# Substitutions in an antibody Fv against a bacterial DUF5615 domain-containing protein

Target, whose residues appear without a prefix: MDKVKIYTDEDLAIAISRALRLRGFKAYTTIEQGRSNSSDEEQIEYATSIGAVLLTHNVQDFPRIHYEFMRRGEHHCGIIIAKQVSVGEIVRSFLHLASTLSAEDMEDRLEYLSNW

Starting Fv, with heavy (H:) and light (L:) chains each numbered sequentially: VH: EVQLQESGPSLVKPSQTLSLTCSVTGDSIIIGYWNWIRKFPGNKLEYMGYIQSSGFTFYNPSLESRISITRDTSKNQYYLQLNSVTTEDTATYFCARARTISSIDYWGQGTTLTVSS VL: QAVVTQESALTTSPGETVTLTCRSSTGAITEGQYVNWVQEKPDHLFTGLIGGRNKRIPGVPARFSGSLIGDKAALTITGAQTEDEAIYFCALWYNGAWVFGGGTKLTVL

Predicted complex (target, then binder):
């Protein structure tokens, strides 16, 4: 089963993507992809186009966007909501999630790192 | 092997709330999608909704005003409540697992519930 | 709302290849739509066969395959067996719910 790939929005610290790469994950950031001015919906569409899970701090908009995708029969590669806690805590919770869930498991899935 | 078992009353009166339990063995409900589906007399299936690992619920819009799906991860169980039932809610109720939203693989044996005065 | 239509009944013989179809009232079924095929045997014994993007569910015999044929989804049983006598439902995901067809009763003589 394939590991998740990660796409972070512009609000996540670059140190998160660096730490995940050191642990063997493919990680992409909004800044590195030149997409800092994209809307939330454009961000999830882009993440999906590269087969990546969106990792975001946006706790308000992405649960609604996820619901709308499910209602319209649209598909994404997964959304992970992280609170603004330390880089170490985010990485630790993500590693726990990724040890349990594959990329396939994350398809059309909304997860909260605070549960991990 | 994953097994799902429905339980609850077989008879409910109109206007009451039906409540059913799905007990899961061989898998943890903290992973995947945990569905309710019902089969009416005449072989018509209706999808009711799911609860997933994050606790996120998604309901068939036709039932959204009356349905609630909840879970207890410590018991490895999830639950269906349907409020304000009528005789049209008489059906066999199934719980079912999907590892991804797109693939329903394991079903329970079903429990028949009659709504009658 | 979407109506999902299936053949009401089909008859086949052991060893034959049979194809069951699933049509949507909303138009052609496309690669981006999720399709499920489930088998019902007597006393409400439901088993998932095909899910996702026409992917056979683990443990399902290889004689079962899902595909898109023209505007429809299809379940093909290559080399039908007597234990394949059952009712087969397809389901399509529309507007926040799986919409089931009426089921096809397959008889294997």
């Amino acid at each position: 089963m394939d590991k998740v790939k990660i796409y972070t929005d512009e609000d996540l610290a670059i140190a998160i993507s660096r730490a995940l790469r050191l642990r063997g994950f493919k990680a992409y950031t909004t800044i590195e992809q030149g997409r800092s001015n994209s809307s939330d919906e454009e961000q999830i569409e882009y993440a999906t186009s590269i087969g990546a899970v969106l990792l975001t701090h946006n706790v308000q908009d992405f649960p609604r966007i996820h619901y709308e995708f499910m209602r319209r029969g649209e598909h994404h590669c997964g959304i992970i909501i992280a609170k603004q806690v330390s880089v170490g805590e985010i990485v630790r919770s993500f590693l726990h999630l990724a040890s349990t869930l594959s990329a396939e498991d994350m398809e059309d899935r909304l997860e909260y790192l605070s549960n991990w | 092997e994953v097994q799902l078992q429905e339980s609850g009353p077989s008879l409910v009166k109109p206007s009451q709330t039906l409540s059913l339990t799905c007990s899961v063995t061989g898998d943890s409900i903290i992973i995947g999608y945990w569905n309710w589906i019902r089969k009416f007399p005449g072989n018509k299936l209706e999808y009711m909704g799911y609860i997933q690992s994050s606790g996120f619920t998604f309901y068939n819009p036709s039932l959204e005003s009356r349905i609630s799906i909840t879970r207890d991860t410590s018991k490895n169980q999830y639950y269906l409540q349907l409020n304000s039932v009528t005789t049209e809610d008489t059906a066999t109720y199934f719980c079912a697992r999907a590892r991804t939203i797109s693939s329903i693989d394991y079903w329970g044996q079903g429990t028949t519930l009659t709504v009658s005065s | 709302q979407a109506v999902v239509t299936q053949e009401s009944a089909l008859t086949t013989s052991p060893g034959e290849t049979v194809t069951l179809t699933c049509r949507s009232s909303t138009g052609a079924i496309t690669e981006g739509q999720y399709v499920n095929w489930v088998q019902e045997k007597p006393d409400h014994l439901f088993t998932g066969l095909i899910g996702g993007r026409n992917k056979r569910i683990p443990g399902v015999p290889a004689r079962f395959s899902g595909s898109l044929i023209g505007d429809k989804a299809a379940l093909t049983i290559t080399g039908a067996q007597t234990e394949d006598e059952a009712i087969y439902f397809c389901a399509l995901w529309y507007n926040g719910a799986w919409v089931f067809g009426g089921g096809t009763k397959l008889t294997v003589l």

All structures and binding outcomes here were predicted from modeled interfaces rather than measured.

## Design 1: L:Y34→W and L:W93→F

This variant was predicted to bind far less tightly than the starting sequence. In CDR-L1, L:Y34 had hydrogen-bonded to H75, E107 and D108, while L:W93 in CDR-L3 had bonded to the M70 backbone. The substitutions removed a hydroxyl and an indole NH, plausibly disrupting both sites, but the variant could not be placed reliably. The starting sequence remained the parent.

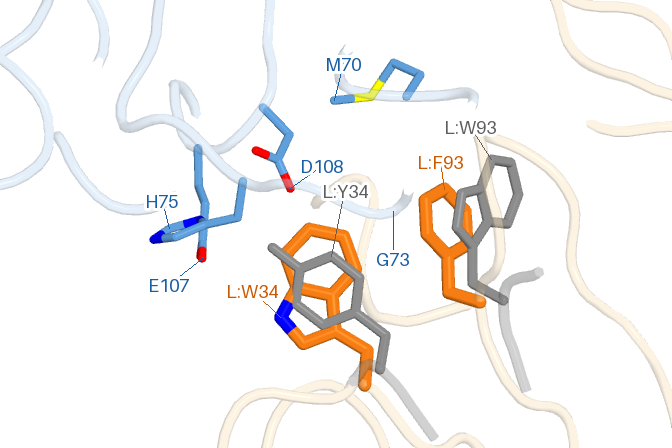
L:Y34→W and L:W93→F are overlaid on the parent pose near M70, H75, E107 and D108, with old side chains gray, new ones orange and target residues blue. Dashes in these pictures mark polar contacts in a single prediction; the text counts only contacts that most of the models share.

## Design 2: H:R99→K and L:N95→K

Predicted binding stayed about level, and neither substitution was kept. H:R99 in CDR-H3 gave up its salt bridge to D105, and L:N95 in CDR-L3 its hydrogen bond to R71. Both lysines only grazed the target, suggesting that neither original contact was essential.

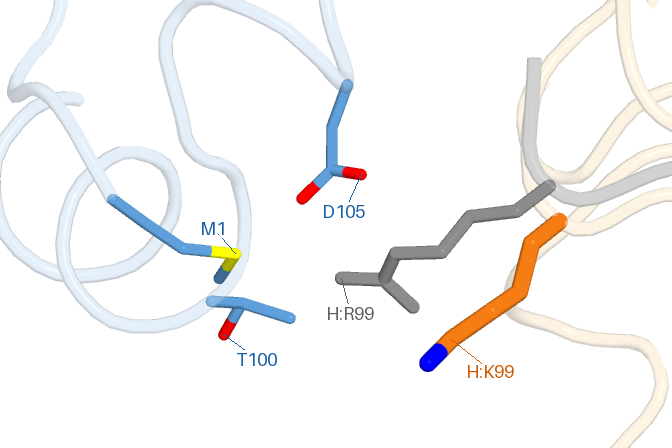
H:R99→K is shown with target residues M1, T100 and D105.

## Design 3: L:Y34→S and L:G96→A

These substitutions made predicted binding weaker, and were discarded. Serine appeared too short to reach the tyrosine's partners H75, E107 and D108, and the salt bridge from L:R53 to E107 also disappeared. Several gains, including a backbone hydrogen bond between L:A96 and R71, apparently did not compensate.

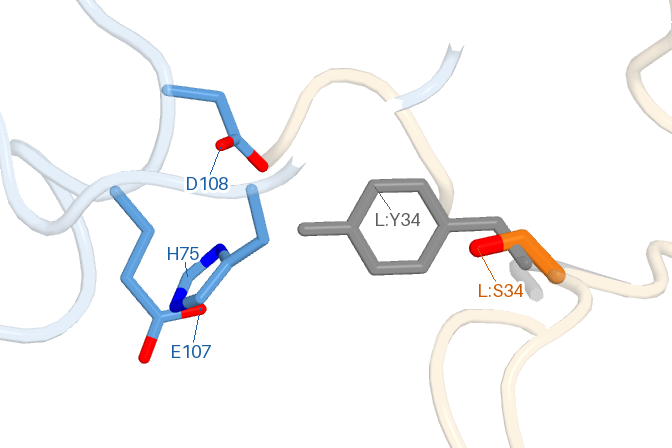
L:Y34→S is shown with H75, E107 and D108.

## Design 4: H:I101→F and L:Y34→R

With this pair, the Fv was expected to bind more readily, and it became the parent sequence. In CDR-H3, H:F101 retained isoleucine's contact with D108 and also reached M70, whose nonpolar side chain suits an aromatic ring. L:R34 no longer bonded to E107, but kept a hydrogen bond to H75 and paired its positive charge with D108. L:G96 gained a backbone bond to R71. Either substitution could have driven the improvement.

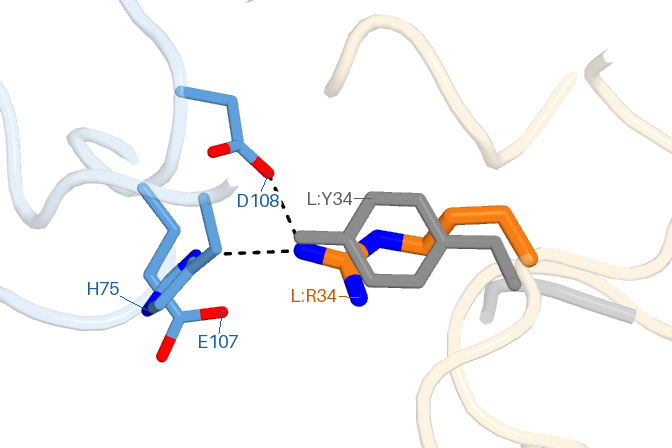
L:Y34→R is shown with H75, E107 and D108.

## Design 5: H:F58→R and L:N95→Q

Compared with the parent sequence, this pair was predicted to reduce affinity sharply, and was dropped. H:F58 in CDR-H2 had rested against Y67, M70 and R71 on a target helix, whereas L:N95 only brushed R71. No dependable pose emerged, but a positive charge on this largely nonpolar patch, beside R71, was a plausible cause.

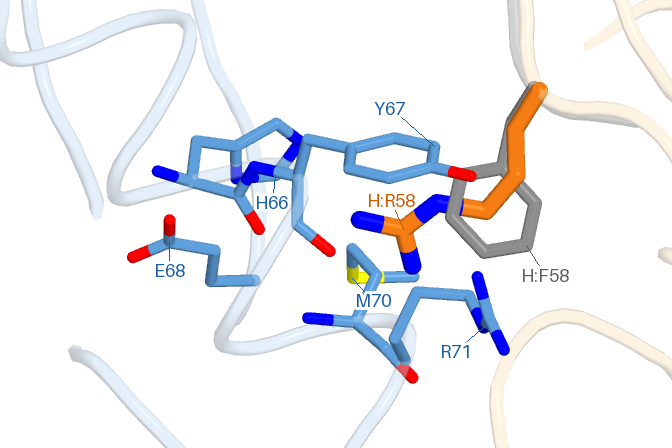
H:F58→R is overlaid on the parent pose beside Y67, M70 and R71.

## Design 6: H:F56→W and L:W93→K

The variant was expected to bind much less tightly, so the parent sequence stood. H:F56 in CDR-H2 had nestled against H66, Y67 and L110, and L:W93 had both touched M70 and bonded to its backbone. Tryptophan may have crowded the first site, or lysine may have suited the second poorly. The binding mode was too uncertain to tell.

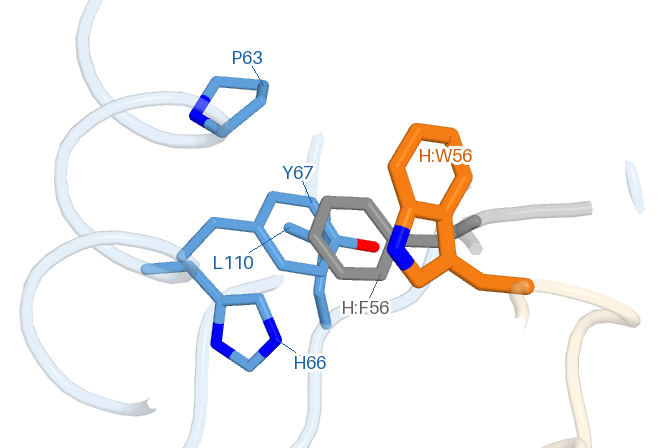
H:F56→W is shown with P63, H66, Y67 and L110.

## Design 7: H:F56→S

Predicted binding fell steeply, and serine was rejected. In place of the ring's packing against H66, Y67 and L110, it made only glancing contact with Y67 and Y112. Contacts from H:P61, H:E64 and L:R53 were lost too. Because this substitution came alone, it suggested that the ring helped seat the wider interface.

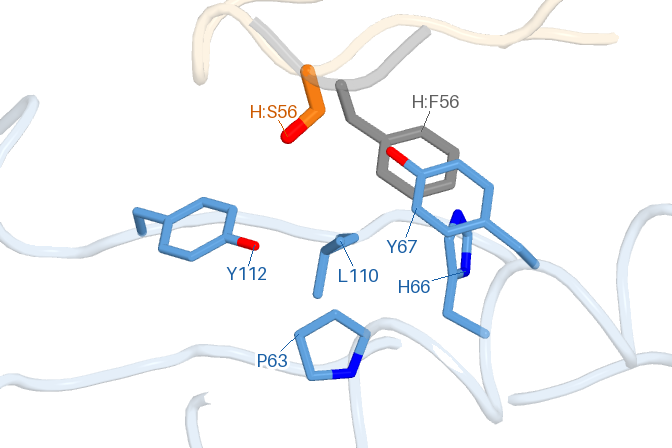
H:F56→S is shown with H66, Y67, L110 and Y112.

## Design 8: H:F58→L

Leucine made predicted binding stronger and entered the parent sequence. It preserved the packing against Y67 and M70, although the contact with R71 dropped away in this model. The patch therefore seemed to need nonpolar surface without requiring a ring. Leucine may have fitted more comfortably, but no new contact explained the gain.

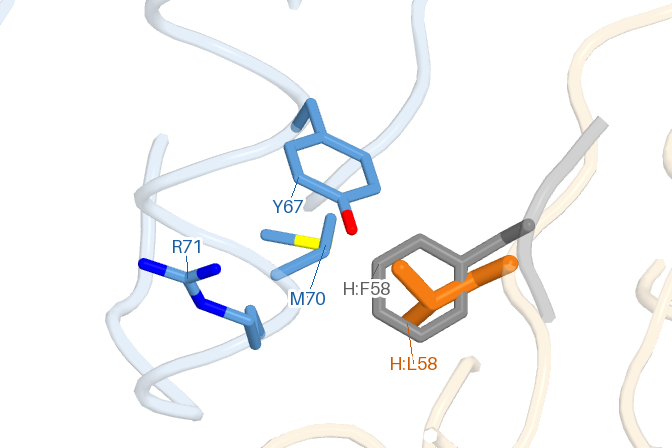
H:F58→L is shown with Y67, M70 and R71.

## Design 9: L:V35→I

The modeled Fv bound essentially as before, and valine was retained. Neither side chain at this CDR-L1 position engaged the target consistently, so the extra carbon presumably had little to offer the interface.

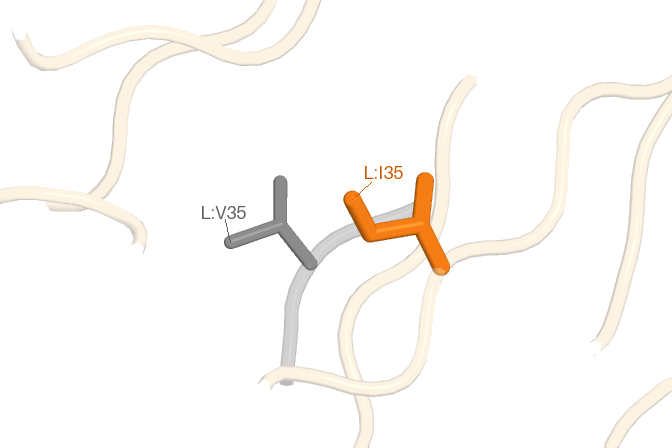
L:V35→I is shown with no target residue close enough to draw.

## Design 10: H:Y33→V, H:Y50→N and H:R99→G

Together these were predicted to roughly preserve affinity, and the parent sequence was unchanged. H:Y33 in CDR-H1 lost its hydrogen bonds to the E107 and D108 backbone, H:Y50 its faint touch on M70, and H:R99 its salt bridge to D105. Meanwhile, H:G32 bonded to R109, and H:Q52 engaged R109 and the D108 backbone. These neighbors may have made up the difference.

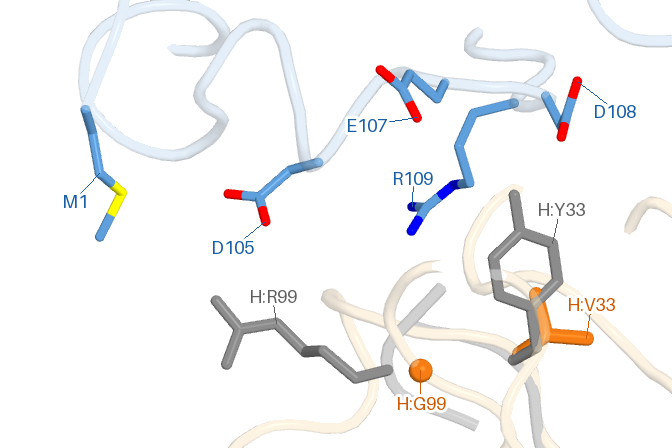
H:Y33→V and H:R99→G are shown with D105, E107, D108 and R109.

## Design 11: H:G32→Q, H:T100→Y and L:N95→Q

This variant was expected to bind about as well as the parent sequence, and was not adopted. H:Q32 lost glycine's slight contact with R109, while the larger H:Y100 in CDR-H3 lay against E104 and D105. L:Q95 traded packing against R71 for a backbone hydrogen bond. Its tolerance here pointed toward H:F58→R as the likelier liability in design 5.

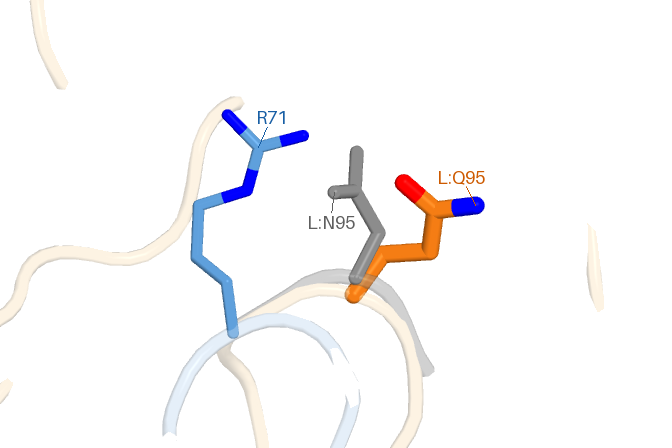
L:N95→Q is shown with R71.

## Design 12: H:S54→K and H:F56→S

Modeled binding dropped markedly, and the pair was set aside. H:S54 in CDR-H2 had hydrogen-bonded to the backbone of strand residue L110, whereas lysine leaned on N115 instead. H:S56 again surrendered the packing against H66 and Y67. That substitution had caused a large loss alone, so lysine's own effect remained unclear.

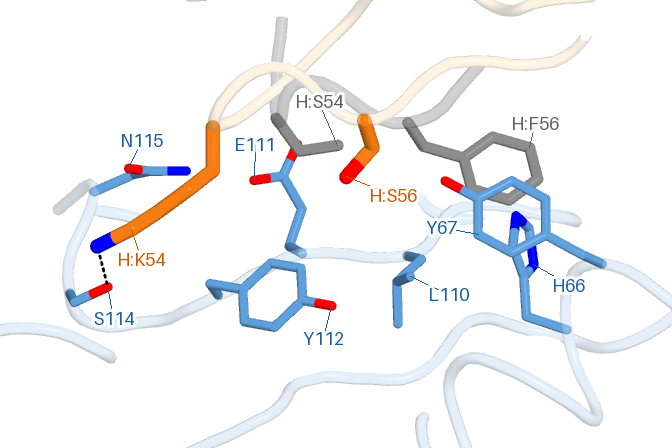
H:S54→K and H:F56→S are shown with H66, Y67, L110 and N115.

## Design 13: H:S54→T and H:L58→K

The pair made predicted binding much weaker and was not carried forward. The model could not settle on a pose. Threonine added a methyl group where serine had bonded to L110, and lysine put charge where leucine had covered Y67 and M70. The parallel with design 5 implicated the positive charge, although threonine may have contributed.

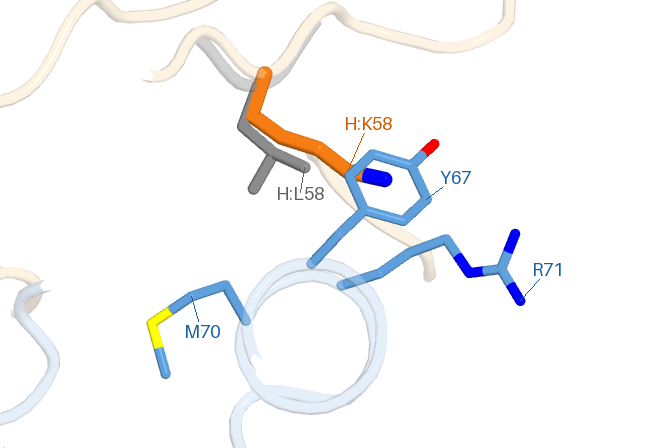
H:L58→K is overlaid on the parent pose beside Y67, M70 and R71.

## Design 14: H:T57→A, H:T100→N and L:I57→A

With these substitutions, the Fv was predicted to bind more readily, and all three joined the parent sequence. H:T57 in CDR-H2 and L:I57 in CDR-L2 had made no lasting target contact, and H:T100 had only skimmed E104. None of the replacements engaged the target steadily. Elsewhere, H:I31 settled against D105 as the H:R99 salt bridge disappeared. A shift in loop position was possible, but the contacts did not explain the gain.

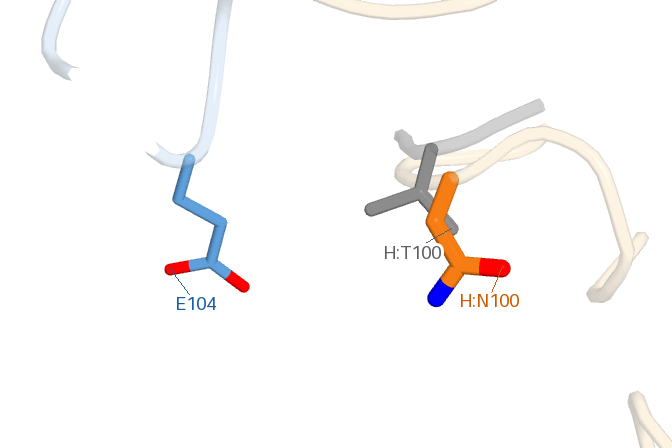
H:T100→N is shown with E104.

## Design 15: H:S54→N and H:F56→L

Relative to the parent sequence, this pair was predicted to reduce affinity, and was discarded. H:N54 kept the bond to the L110 backbone but lost contact with E111. H:L56 touched Y67, L110 and Y112 but no longer H66. H:A57 bonded to Y67 and the H:R99 salt bridge returned, while L:N95 lost its bond to R71. The decline was milder than with H:S56, consistent with leucine partly replacing the ring.

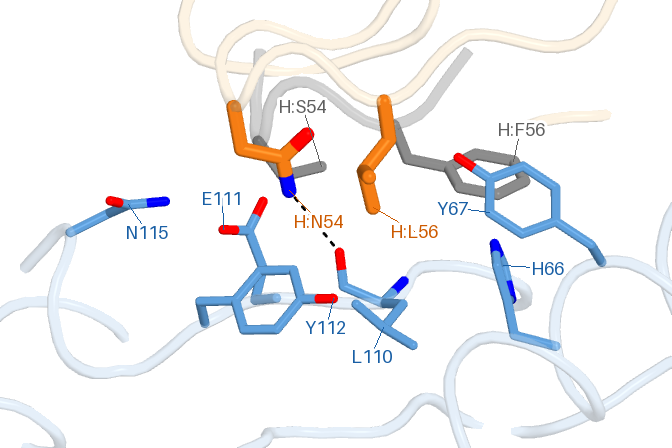
H:S54→N and H:F56→L are shown with H66, Y67, L110, E111 and Y112.

## The resulting Fv

Design 14 was best overall, with a confidently modeled interface and far stronger predicted binding than the start. It carried H:T57→A, H:F58→L, H:T100→N, H:I101→F, L:Y34→R and L:I57→A.

Final sequence: VH: EVQLQESGPSLVKPSQTLSLTCSVTGDSIIIGYWNWIRKFPGNKLEYMGYIQSSGFALYNPSLESRISITRDTSKNQYYLQLNSVTTEDTATYFCARARNFSSIDYWGQGTTLTVSS VL: QAVVTQESALTTSPGETVTLTCRSSTGAITEGQRVNWVQEKPDHLFTGLIGGRNKRAPGVPARFSGSLIGDKAALTITGAQTEDEAIYFCALWYNGAWVFGGGTKLTVL

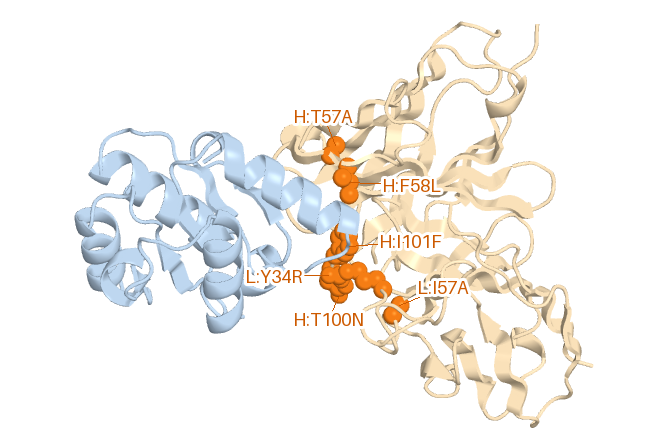
The final complex shows the target in pale blue, the binder in pale orange and side chains differing from the start as orange spheres.

## What the target wanted

The predictions favored nonpolar coverage of the helix bearing H66, Y67, M70 and R71. Phenylalanine served best at H:56, and leucine surpassed it at H:58. H:F101 also covered M70, while L:W93, L:N95 and L:G96 hydrogen-bonded to the backbone around M70 and R71.

At the neighboring strand, the best design retained small hydroxyl side chains, with H:S53 bonding to R109 and H:S54 to the L110 backbone. A long polar residue appeared to suit L:34, although its arginine finally engaged G73 rather than D108. H:Y33 and H:R99 seemed replaceable.

The clearest substitution to avoid was serine at H:56. The predictions also disfavored designs with positive charge at H:58, serine at L:34 or a replacement for L:W93, though each of those changes came with another substitution.